# Changing a nanobody against a CoA-binding protein

The target is a CoA-binding protein from the Terrabacteria group: MANAIAVIGASSNPRKYGNIALKAWRETPWTVYAVNPREDEIEGTPAYDSVLDIPGEVDFATLYVPPRVGFEVADEVIEKGVGAVYLNPGTESPELRRKLEDAGIEVIEACSIIASRQFR

The starting nanobody, numbered sequentially rather than by an antibody scheme: QVQLVESGGGLVQAGDSLRLSCAASGRTNGILYAGWFRQAPGKERERVASINILEFKIDYADSVKGRFTISRDNAKRTLYLQMNTLKPEDTAVYYCAARRGLGDTYWGQGTQVTVSS

Co-folded model of the target and the binder:
């Protein structure tokens, strides 16, 4: 089974980083899931309302949402049991980092688009 | 919970090769670090080889570089250690280890490797 990543804040708008990230990770061997409760489909794949709706397990999550939305979805990310979360620029906050780390999740404050290149 | 089961150990002569396997079962998602450790009688457990999945990096102990190769088969959820050119000093119980995020490390029960001169 390939590793899996959830793009939380994925978007069908090609100018948004959530769209660019989805496409970047699809260039890796990873299974890539899109999460956006406002869309049914993004770039030819289903978009899930929540990371909890993804069928199967998820290794990483990457957040492309404002910090307050990231804090609101953090409980779902924790319940899903991912091992690491990318907090992309504009998503990070000390409170969100602390919440995730207290739950045993490794937090990477970095651009996951750049990070995806390591797995090509 | 993750369960790890090693296999492939045994008694061999110096210069021989062995391949160790570590089968993972249970909730294996989110494992960021996996590796092989060994413990010889009277010594502390030491790292032999490790994979950092998050950074896509592999590290080896100096004593095994060029002789041992760590690898994964994701479809089988299995970690391997190919051990070539074995020496009596490689005699130890070999343990598979894995860690999810910042949480606990999971360990196998170990497999004995004995290298006679």
């Amino acid at each position: 089974m390939a590793n899996a990543i959830a793009v939380i804040g994925a978007s069908s708008n090609p100018r948004k980083y959530g769209n660019i990230a989805l496409k970047a990770w699809r260039e890796t061997p990873w299974t890539v899931y899109a999460v956006n409760p406002r869309e049914d489909e993004i770039e030819g794949t289903p978009a899930y309302d929540s990371v909890l709706d993804i069928p199967g397990e998820v290794d990483f999550a990457t957040l492309y949402v404002p910090p307050r939305v990231g804090f609101e979805v953090a409980d779902e990310v924790i319940e899903k049991g991912v091992g690491a979360v990318y907090l992309n620029p504009g998503t990070e906050s000390p409170e969100l980092r602390r919440k995730l780390e207290d739950a045993g999740i490794e937090v990477i404050e970095a651009c996951s688009i750049i990070a995806s290149r390591q797995f090509r | 919970q993750v369960q790890l089961v090693e296999s492939g150990g045994g008694l061999v002569q110096a210069g021989d090769s062995l391949r160790l396997s570590c089968a993972a079962s249970g909730r294996t998602n989110g494992i960021l670090y996996a590796g092989w450790f060994r413990q010889a009688p009277g010594k502390e457990r030491e790292r032999v080889a490790s994979i950092n999945i998050l950074e896509f990096k592999i590290d080896y102990a100096d004593s095994v570089k060029g002789r041992f190769t760590i690898s994964r088969d994701n479809a089988k959820r299995t970690l391997y250690l190919q051990m070539n050119t074995l020496k009596p000093e490689d005699t130890a119980v070999y343990y598979c280890a894995a860690r999810r995020g910042l949480g606990d490390t999971y360990w196998g029960q170990g497999t004995q490797v004995t290298v006679s001169s």

Every structure and binding outcome here is a computer prediction, not a measurement.

## p.Asn29Trp + p.Tyr33Thr + p.Leu102Val

In the binder's CDR1, Asn29 rests on target Glu57 and hydrogen-bonds to the Gly81 backbone, while Tyr33 bonds to target Glu106. CDR3's Leu102 lies against target Glu101, Gly104, Ile105 and Glu106. Is this mutant predicted to be beneficial, detrimental or neutral?

Result: Strongly detrimental. No reliable binding arrangement emerges, and no single change can be blamed.

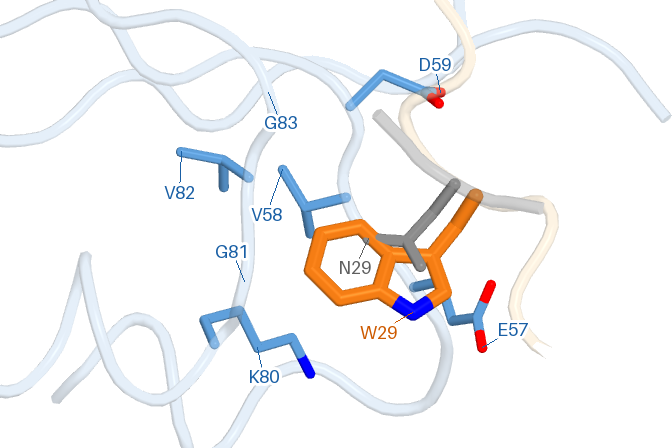
Position 29 in p.Asn29Trp, overlaid on the earlier pose, with the old side chain gray, the new one orange and target residues, including Glu57 and Gly81, blue. The close-ups each come from a single predicted structure, whose polar contacts are dashed; the text goes by what most predictions agree on, which may be fewer bonds.

## p.Arg27Lys + p.Gly30Asn + p.Leu32Thr

Within CDR1, Arg27 grazes target Glu79 to Gly81, Gly30's backbone bonds to target Asp59, and Leu32 covers target Phe60, Gly83 and Ala84. Does the predicted grip weaken or strengthen?

Result: It weakens greatly, leaving no dependable pose. Replacing glycine might strain the loop, but its effect is not isolated.

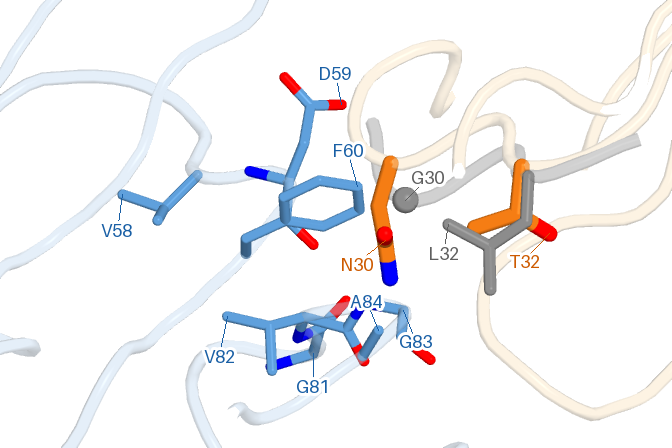
The p.Gly30Asn and p.Leu32Thr changes, overlaid on the earlier pose, near target Asp59 and Phe60.

## p.Ile53Val + p.Arg99Tyr + p.Arg100Ile

CDR2's Ile53 brushes target Asn3 and Phe119. In CDR3, Arg99 skims target Glu106 and Arg100 bonds to the target's Gly81 backbone. Is predicted affinity better than the running best's?

Result: No, far poorer, with no trustworthy pose. Removing two positive charges near acidic target residues may contribute.

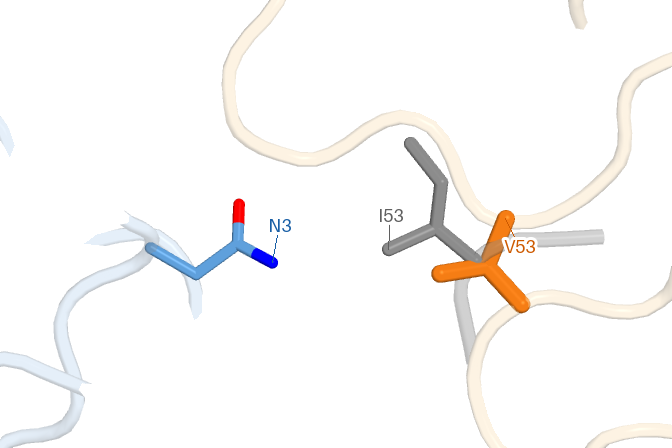
The p.Ile53Val change beside target Asn3.

## p.Gly30Arg + p.Leu54Trp + p.Glu55Ser

Binder Gly30 bonds to target Asp59. In CDR2, Leu54 sits against target Phe60, Glu106 and Ile108, and Glu55 just reaches target Gln118. Predicted gain, loss or no change?

Result: A large loss, and the binder's placement is uncertain. Either arginine or tryptophan could crowd the interface.

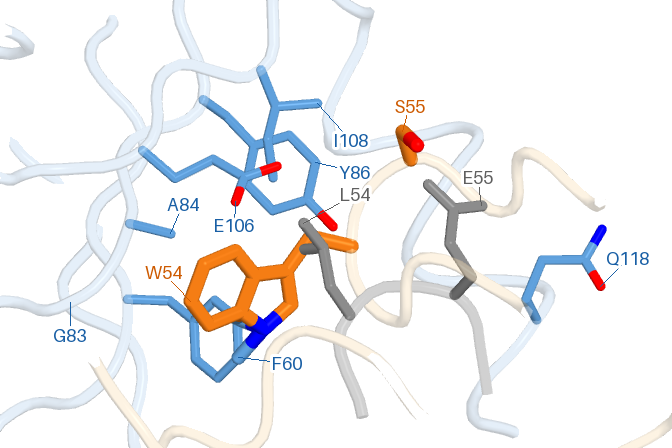
The p.Leu54Trp and p.Glu55Ser changes near target Phe60, Ile108 and Gln118.

## p.Phe56Thr

CDR2's Phe56 leans on target Phe119, in a helix. Which label fits the prediction: beneficial, detrimental or neutral?

Result: Strongly detrimental. Without a credible pose, the contacts cannot tell us whether losing the ring or adding threonine is responsible.

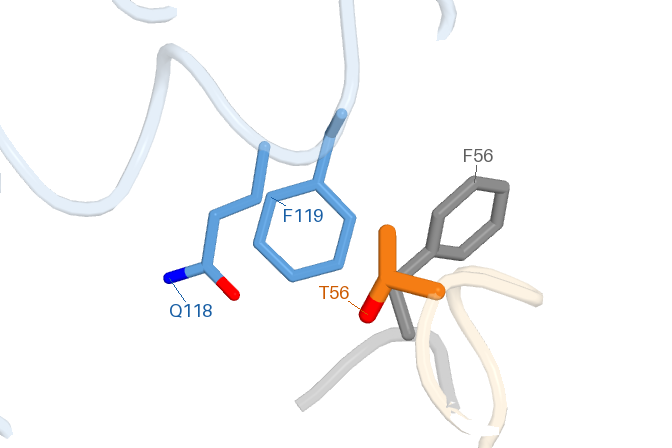
The p.Phe56Thr change, overlaid on the earlier pose, beside target Gln118 and Phe119.

## p.Leu102Met

Binder Leu102 nestles against target Glu101 and Gly104 to Glu106, pairing backbones with Gly104. Does methionine loosen or tighten the modelled grip?

Result: It plainly loosens it. The backbone bond survives, but packing against target Ile105 goes. Leucine's branched shape probably fits better.

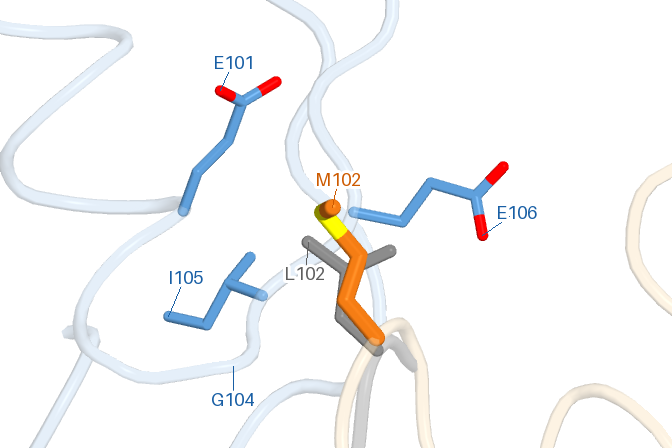
The p.Leu102Met change with target Glu101, Gly104, Ile105 and Glu106.

## p.Arg100Pro

Binder Arg100 hydrogen-bonds to the backbone of target Gly81. Does proline improve computed affinity over the running best?

Result: No, it is far poorer, with no convincing pose. Proline cannot donate a hydrogen bond and may also distort CDR3.

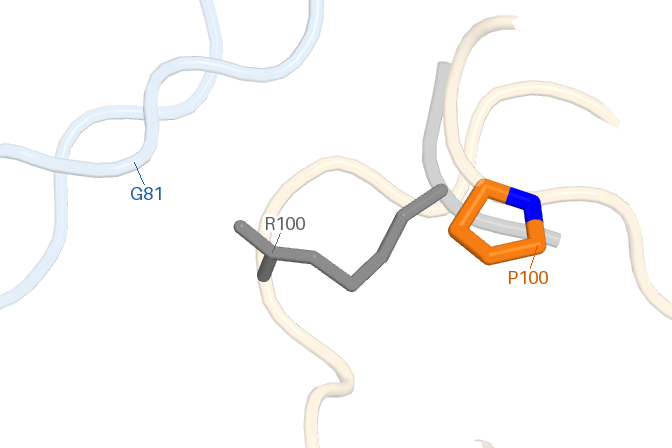
The p.Arg100Pro change near target Gly81.

## p.Phe56Gly

Binder Phe56 still rests on target Phe119. Is removing its side chain a predicted gain, loss or no change?

Result: A clear gain, making this the running best. Gly56 scarcely reaches Phe119, so the ring is evidently dispensable. The contacts do not explain why glycine helps where threonine hurts.

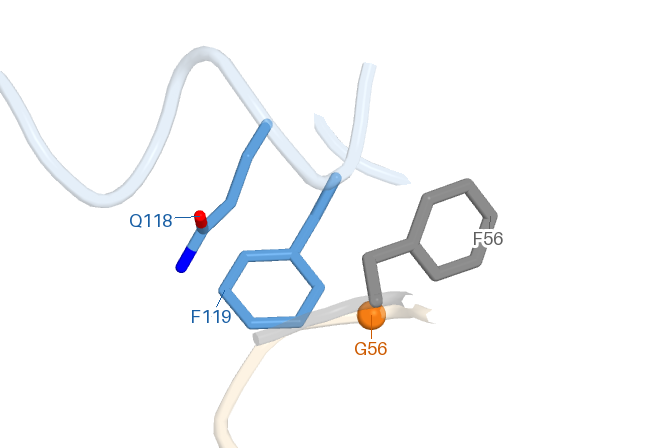
The p.Phe56Gly change beside target Gln118 and Phe119.

## p.Gly30Ala + p.Ala34Tyr + p.Leu102Ile

Binder Gly30 now lightly touches the target loops around Asp59 and Gly81, Ala34 in CDR1 has no steady partner, and Leu102 holds the target's Gly104 loop. Does the prediction call this beneficial, detrimental or neutral?

Result: Strongly detrimental, with no reliable pose. Added bulk in CDR1 or altered branching at 102 could each be responsible.

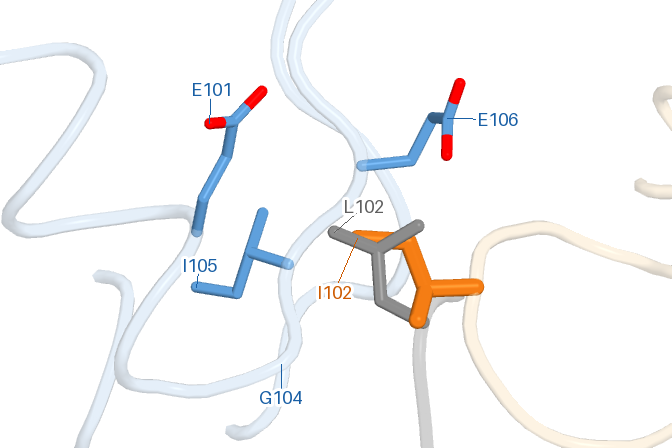
The p.Leu102Ile change among target Glu101, Gly104, Ile105 and Glu106.

## p.Gly56Val

Binder Gly56 only grazes target Phe119. Should we expect valine to weaken or strengthen the grip?

Result: Neither, it is essentially unchanged, so glycine stays. Valine packs against target Gln118 and Phe119 without evident benefit. Threonine has a similar shape, so its poor showing may reflect its polar hydroxyl.

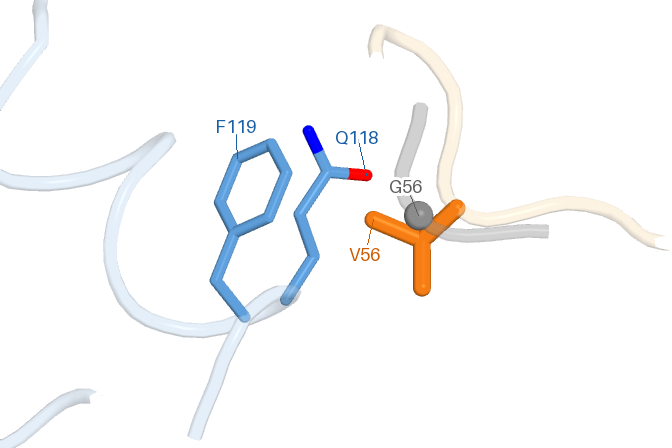
The p.Gly56Val change beside target Gln118 and Phe119.

## p.Ile31Ser

CDR1's Ile31 makes glancing contact with target Asp59. Does serine give better predicted affinity than the running best has?

Result: No, much poorer. Ser31 touches Asp59 just as lightly. In the binder's framework, Arg72 gains a salt bridge to Asp59 and Asn74 loses a bond to target Met1. These shifts hardly explain the drop; isoleucine may support the loop's shape.

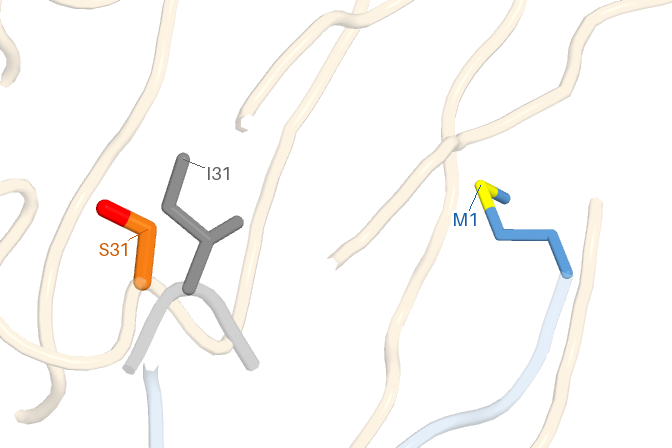
The p.Ile31Ser change with target Met1.

## p.Glu55Leu

CDR2's Glu55 skims target Gln118 and Phe119. Modelled gain, loss or no change?

Result: A large gain, and the new running best. Leu55 packs against target Tyr86 and Ile108, and its backbone bonds to Gln118. Binder Ile53 and Leu54 gain contact with target Phe60 and Trp30, respectively, though CDR1 gives up bonds to target Glu57 and Lys80. This hydrophobic patch probably welcomes leucine because, unlike glutamate, it is cheap to take out of water.

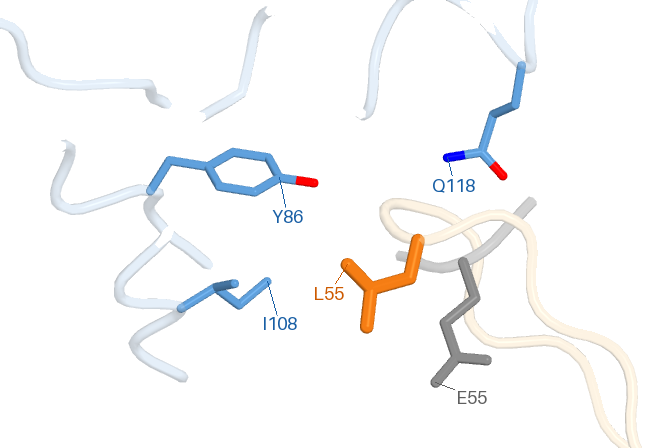
The p.Glu55Leu change with target Tyr86, Ile108 and Gln118.

## p.Asp104Pro

The binder's Asp104, in CDR3, has no steady target contact. Is proline expected to be beneficial, detrimental or neutral?

Result: Strongly detrimental. Pro104 has no steady partner either, yet contacts shift elsewhere: binder Gly30 loses its bond to target Asp59, and Ile53 leaves target Phe60. A reshaped CDR3 may reseat the whole binder.

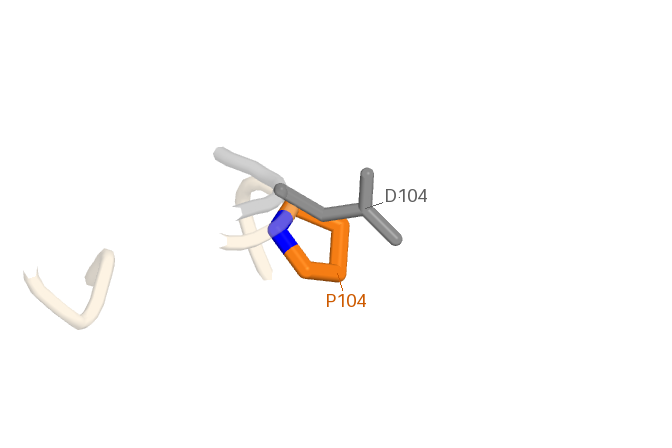
The p.Asp104Pro change, with no target residue close enough to draw.

## p.Asn29Pro + p.Leu32Asn + p.Arg100Lys

Binder Asn29 contacts target Glu57 and bonds to Gly81. Binder Leu32 covers target Phe60, Ala84 and Glu106, while Arg100 now only brushes target Gly81. Does the computed grip weaken or strengthen?

Result: It clearly strengthens, and all three changes join the running best. Pro29 keeps the Glu57 contact. Asn32 stays on Phe60 and Ala84 while bonding to Glu106, and Lys100 bonds to Gly81's backbone and rests on target Gly83.

Binder Tyr33 releases Glu106, Asn52 bonds to it, and Arg27 forms a salt bridge with target Asp59. Better pairing with these acids may help, but no one change can take the credit.

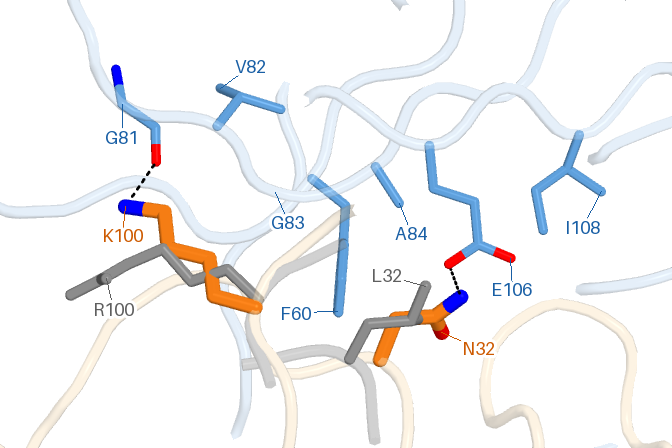
The p.Leu32Asn and p.Arg100Lys changes near target Phe60, Gly81, Gly83 and Glu106.

## p.Arg99Tyr

Binder Arg99 lies at the fringe of target Glu106. Does tyrosine beat the running best in predicted affinity?

Result: No, it falls far short, without a dependable pose. Even a lightly touching arginine may matter, perhaps by offsetting the target's negative charge or supporting CDR3.

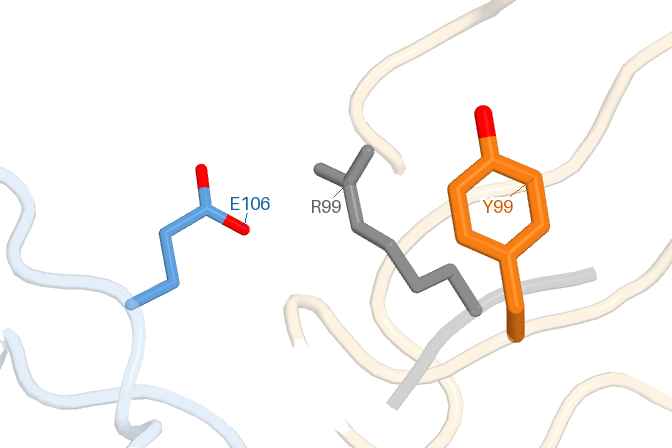
The p.Arg99Tyr change near target Glu106.

## p.Leu102Tyr

Binder Leu102 still lies along target Glu101 and Gly104 to Glu106. Is tyrosine a computed gain, loss or no change?

Result: A large loss. Tyr102 adds a hydrogen bond to Glu101 and keeps the backbone pairing, but stops packing against Gly104. Binder Arg27 also loses its bridge to target Asp59. As with methionine, fit seems to be the problem.

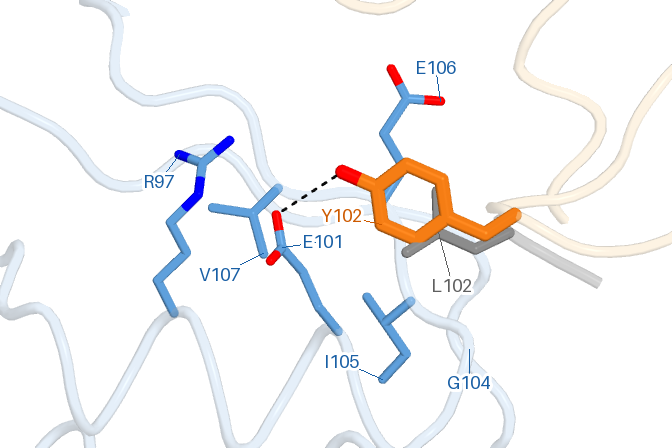
The p.Leu102Tyr change near target Glu101, Gly104, Ile105 and Glu106.

## p.Gly101Leu

CDR3's Gly101 lightly touches target Gly83, Gly104 and Glu106. Is leucine modelled as beneficial, detrimental or neutral?

Result: Strongly detrimental, with no trustworthy pose. There may be no room for a side chain, or the loop may need glycine's flexibility.

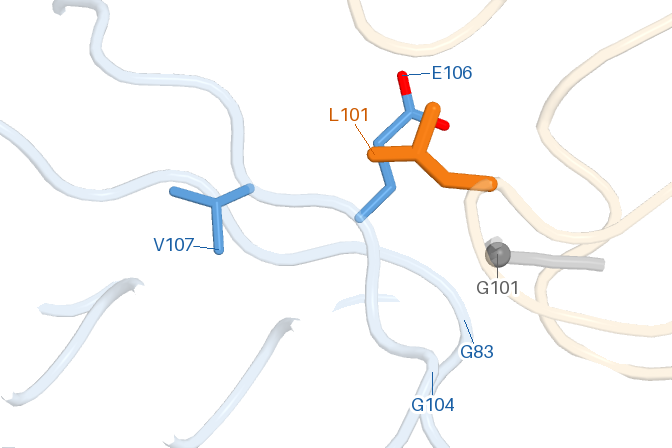
The p.Gly101Leu change, overlaid on the earlier pose, near target Gly83, Gly104 and Glu106.

## p.Asn52Leu + p.Gly101Glu + p.Leu102Ile

CDR2's Asn52 bonds to target Glu106, which binder Gly101 grazes, and binder Leu102 grips the target's Gly104 loop. Does the predicted hold weaken or strengthen?

Result: It weakens greatly. Leu52 cannot make that bond, Glu101 of the binder brings a like charge close to target Glu106, and Ile102 packs only against Gly104, without the backbone bond. Each could contribute.

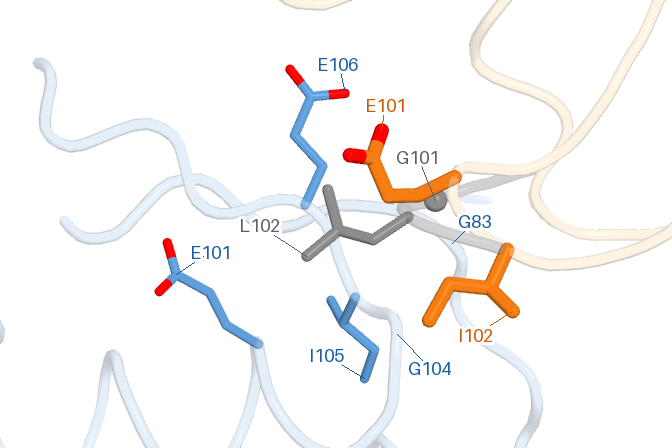
The p.Gly101Glu and p.Leu102Ile changes near target Gly104 and Glu106.

## p.Pro29Asn + p.Asn32Val + p.Leu102Arg

Binder Pro29 rests on target Glu57, Asn32 contacts target Phe60 and Ala84 and bonds to Glu106, and Leu102 lines the target's Gly104 loop. Is predicted affinity better than the running best's?

Result: No, far poorer. Arg102 forms a salt bridge with target Glu101, and Asn29 bonds to the backbones of target Val58 and Gly81. However, binder positions 32 and 52 both stop bonding to Glu106, and Arg27 loses its bridge to Asp59. Those losses may outweigh the additions.

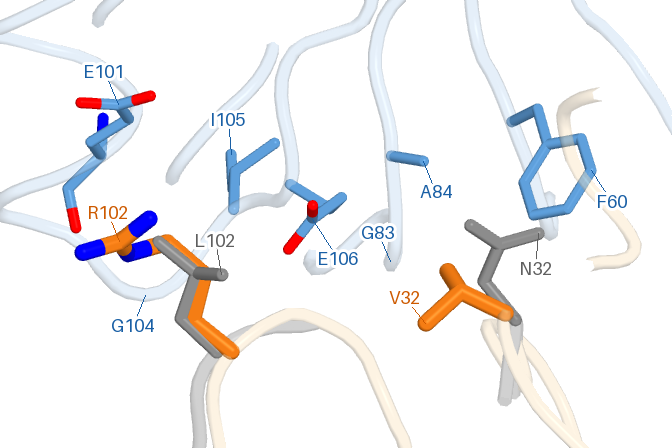
The p.Asn32Val and p.Leu102Arg changes near target Phe60, Glu101 and Glu106.

## What this target wants from a binder

The overall best carries p.Asn29Pro + p.Leu32Asn + p.Glu55Leu + p.Phe56Gly + p.Arg100Lys. It has a confidently modelled interface and is predicted to bind far better than the start.

Its sequence: QVQLVESGGGLVQAGDSLRLSCAASGRTPGINYAGWFRQAPGKERERVASINILLGKIDYADSVKGRFTISRDNAKRTLYLQMNTLKPEDTAVYYCAARKGLGDTYWGQGTQVTVSS

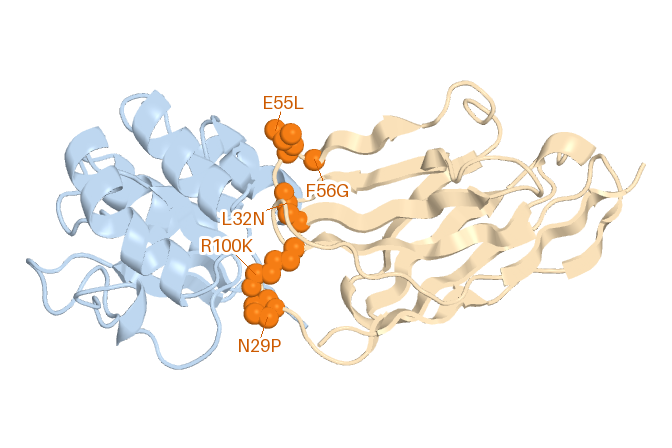
The final complex, with the target pale blue, the binder pale orange and side chains that differ from the start as orange spheres.

The predictions favor a hydrophobic CDR2. Binder Leu54 covers target Trp30, Phe60, Ala84, Tyr86 and Ile108, with Leu55 on Ile108 and Ile53 on Phe119. Position 56 does best with glycine or valine.

Around that patch, they favor positive charges and hydrogen-bond donors, though these are not tested one by one. Binder Arg27 pairs with target Glu57 and Asp59, Asn32 and Asn52 with Glu106, and Lys100 with the Gly81 backbone. Binder Pro29 rests on Glu57, and Gly30's backbone bonds to Asp59. At binder position 102, every mutant lacking leucine fares worse, even with extra polar bonds.

The predictions argue against proline at binder positions 100 and 104, bulk at 101 and, more tentatively, replacing Gly30 or placing an acid beside target Glu106. They also favor keeping binder Ile31 and Arg99, however little those residues touch the target.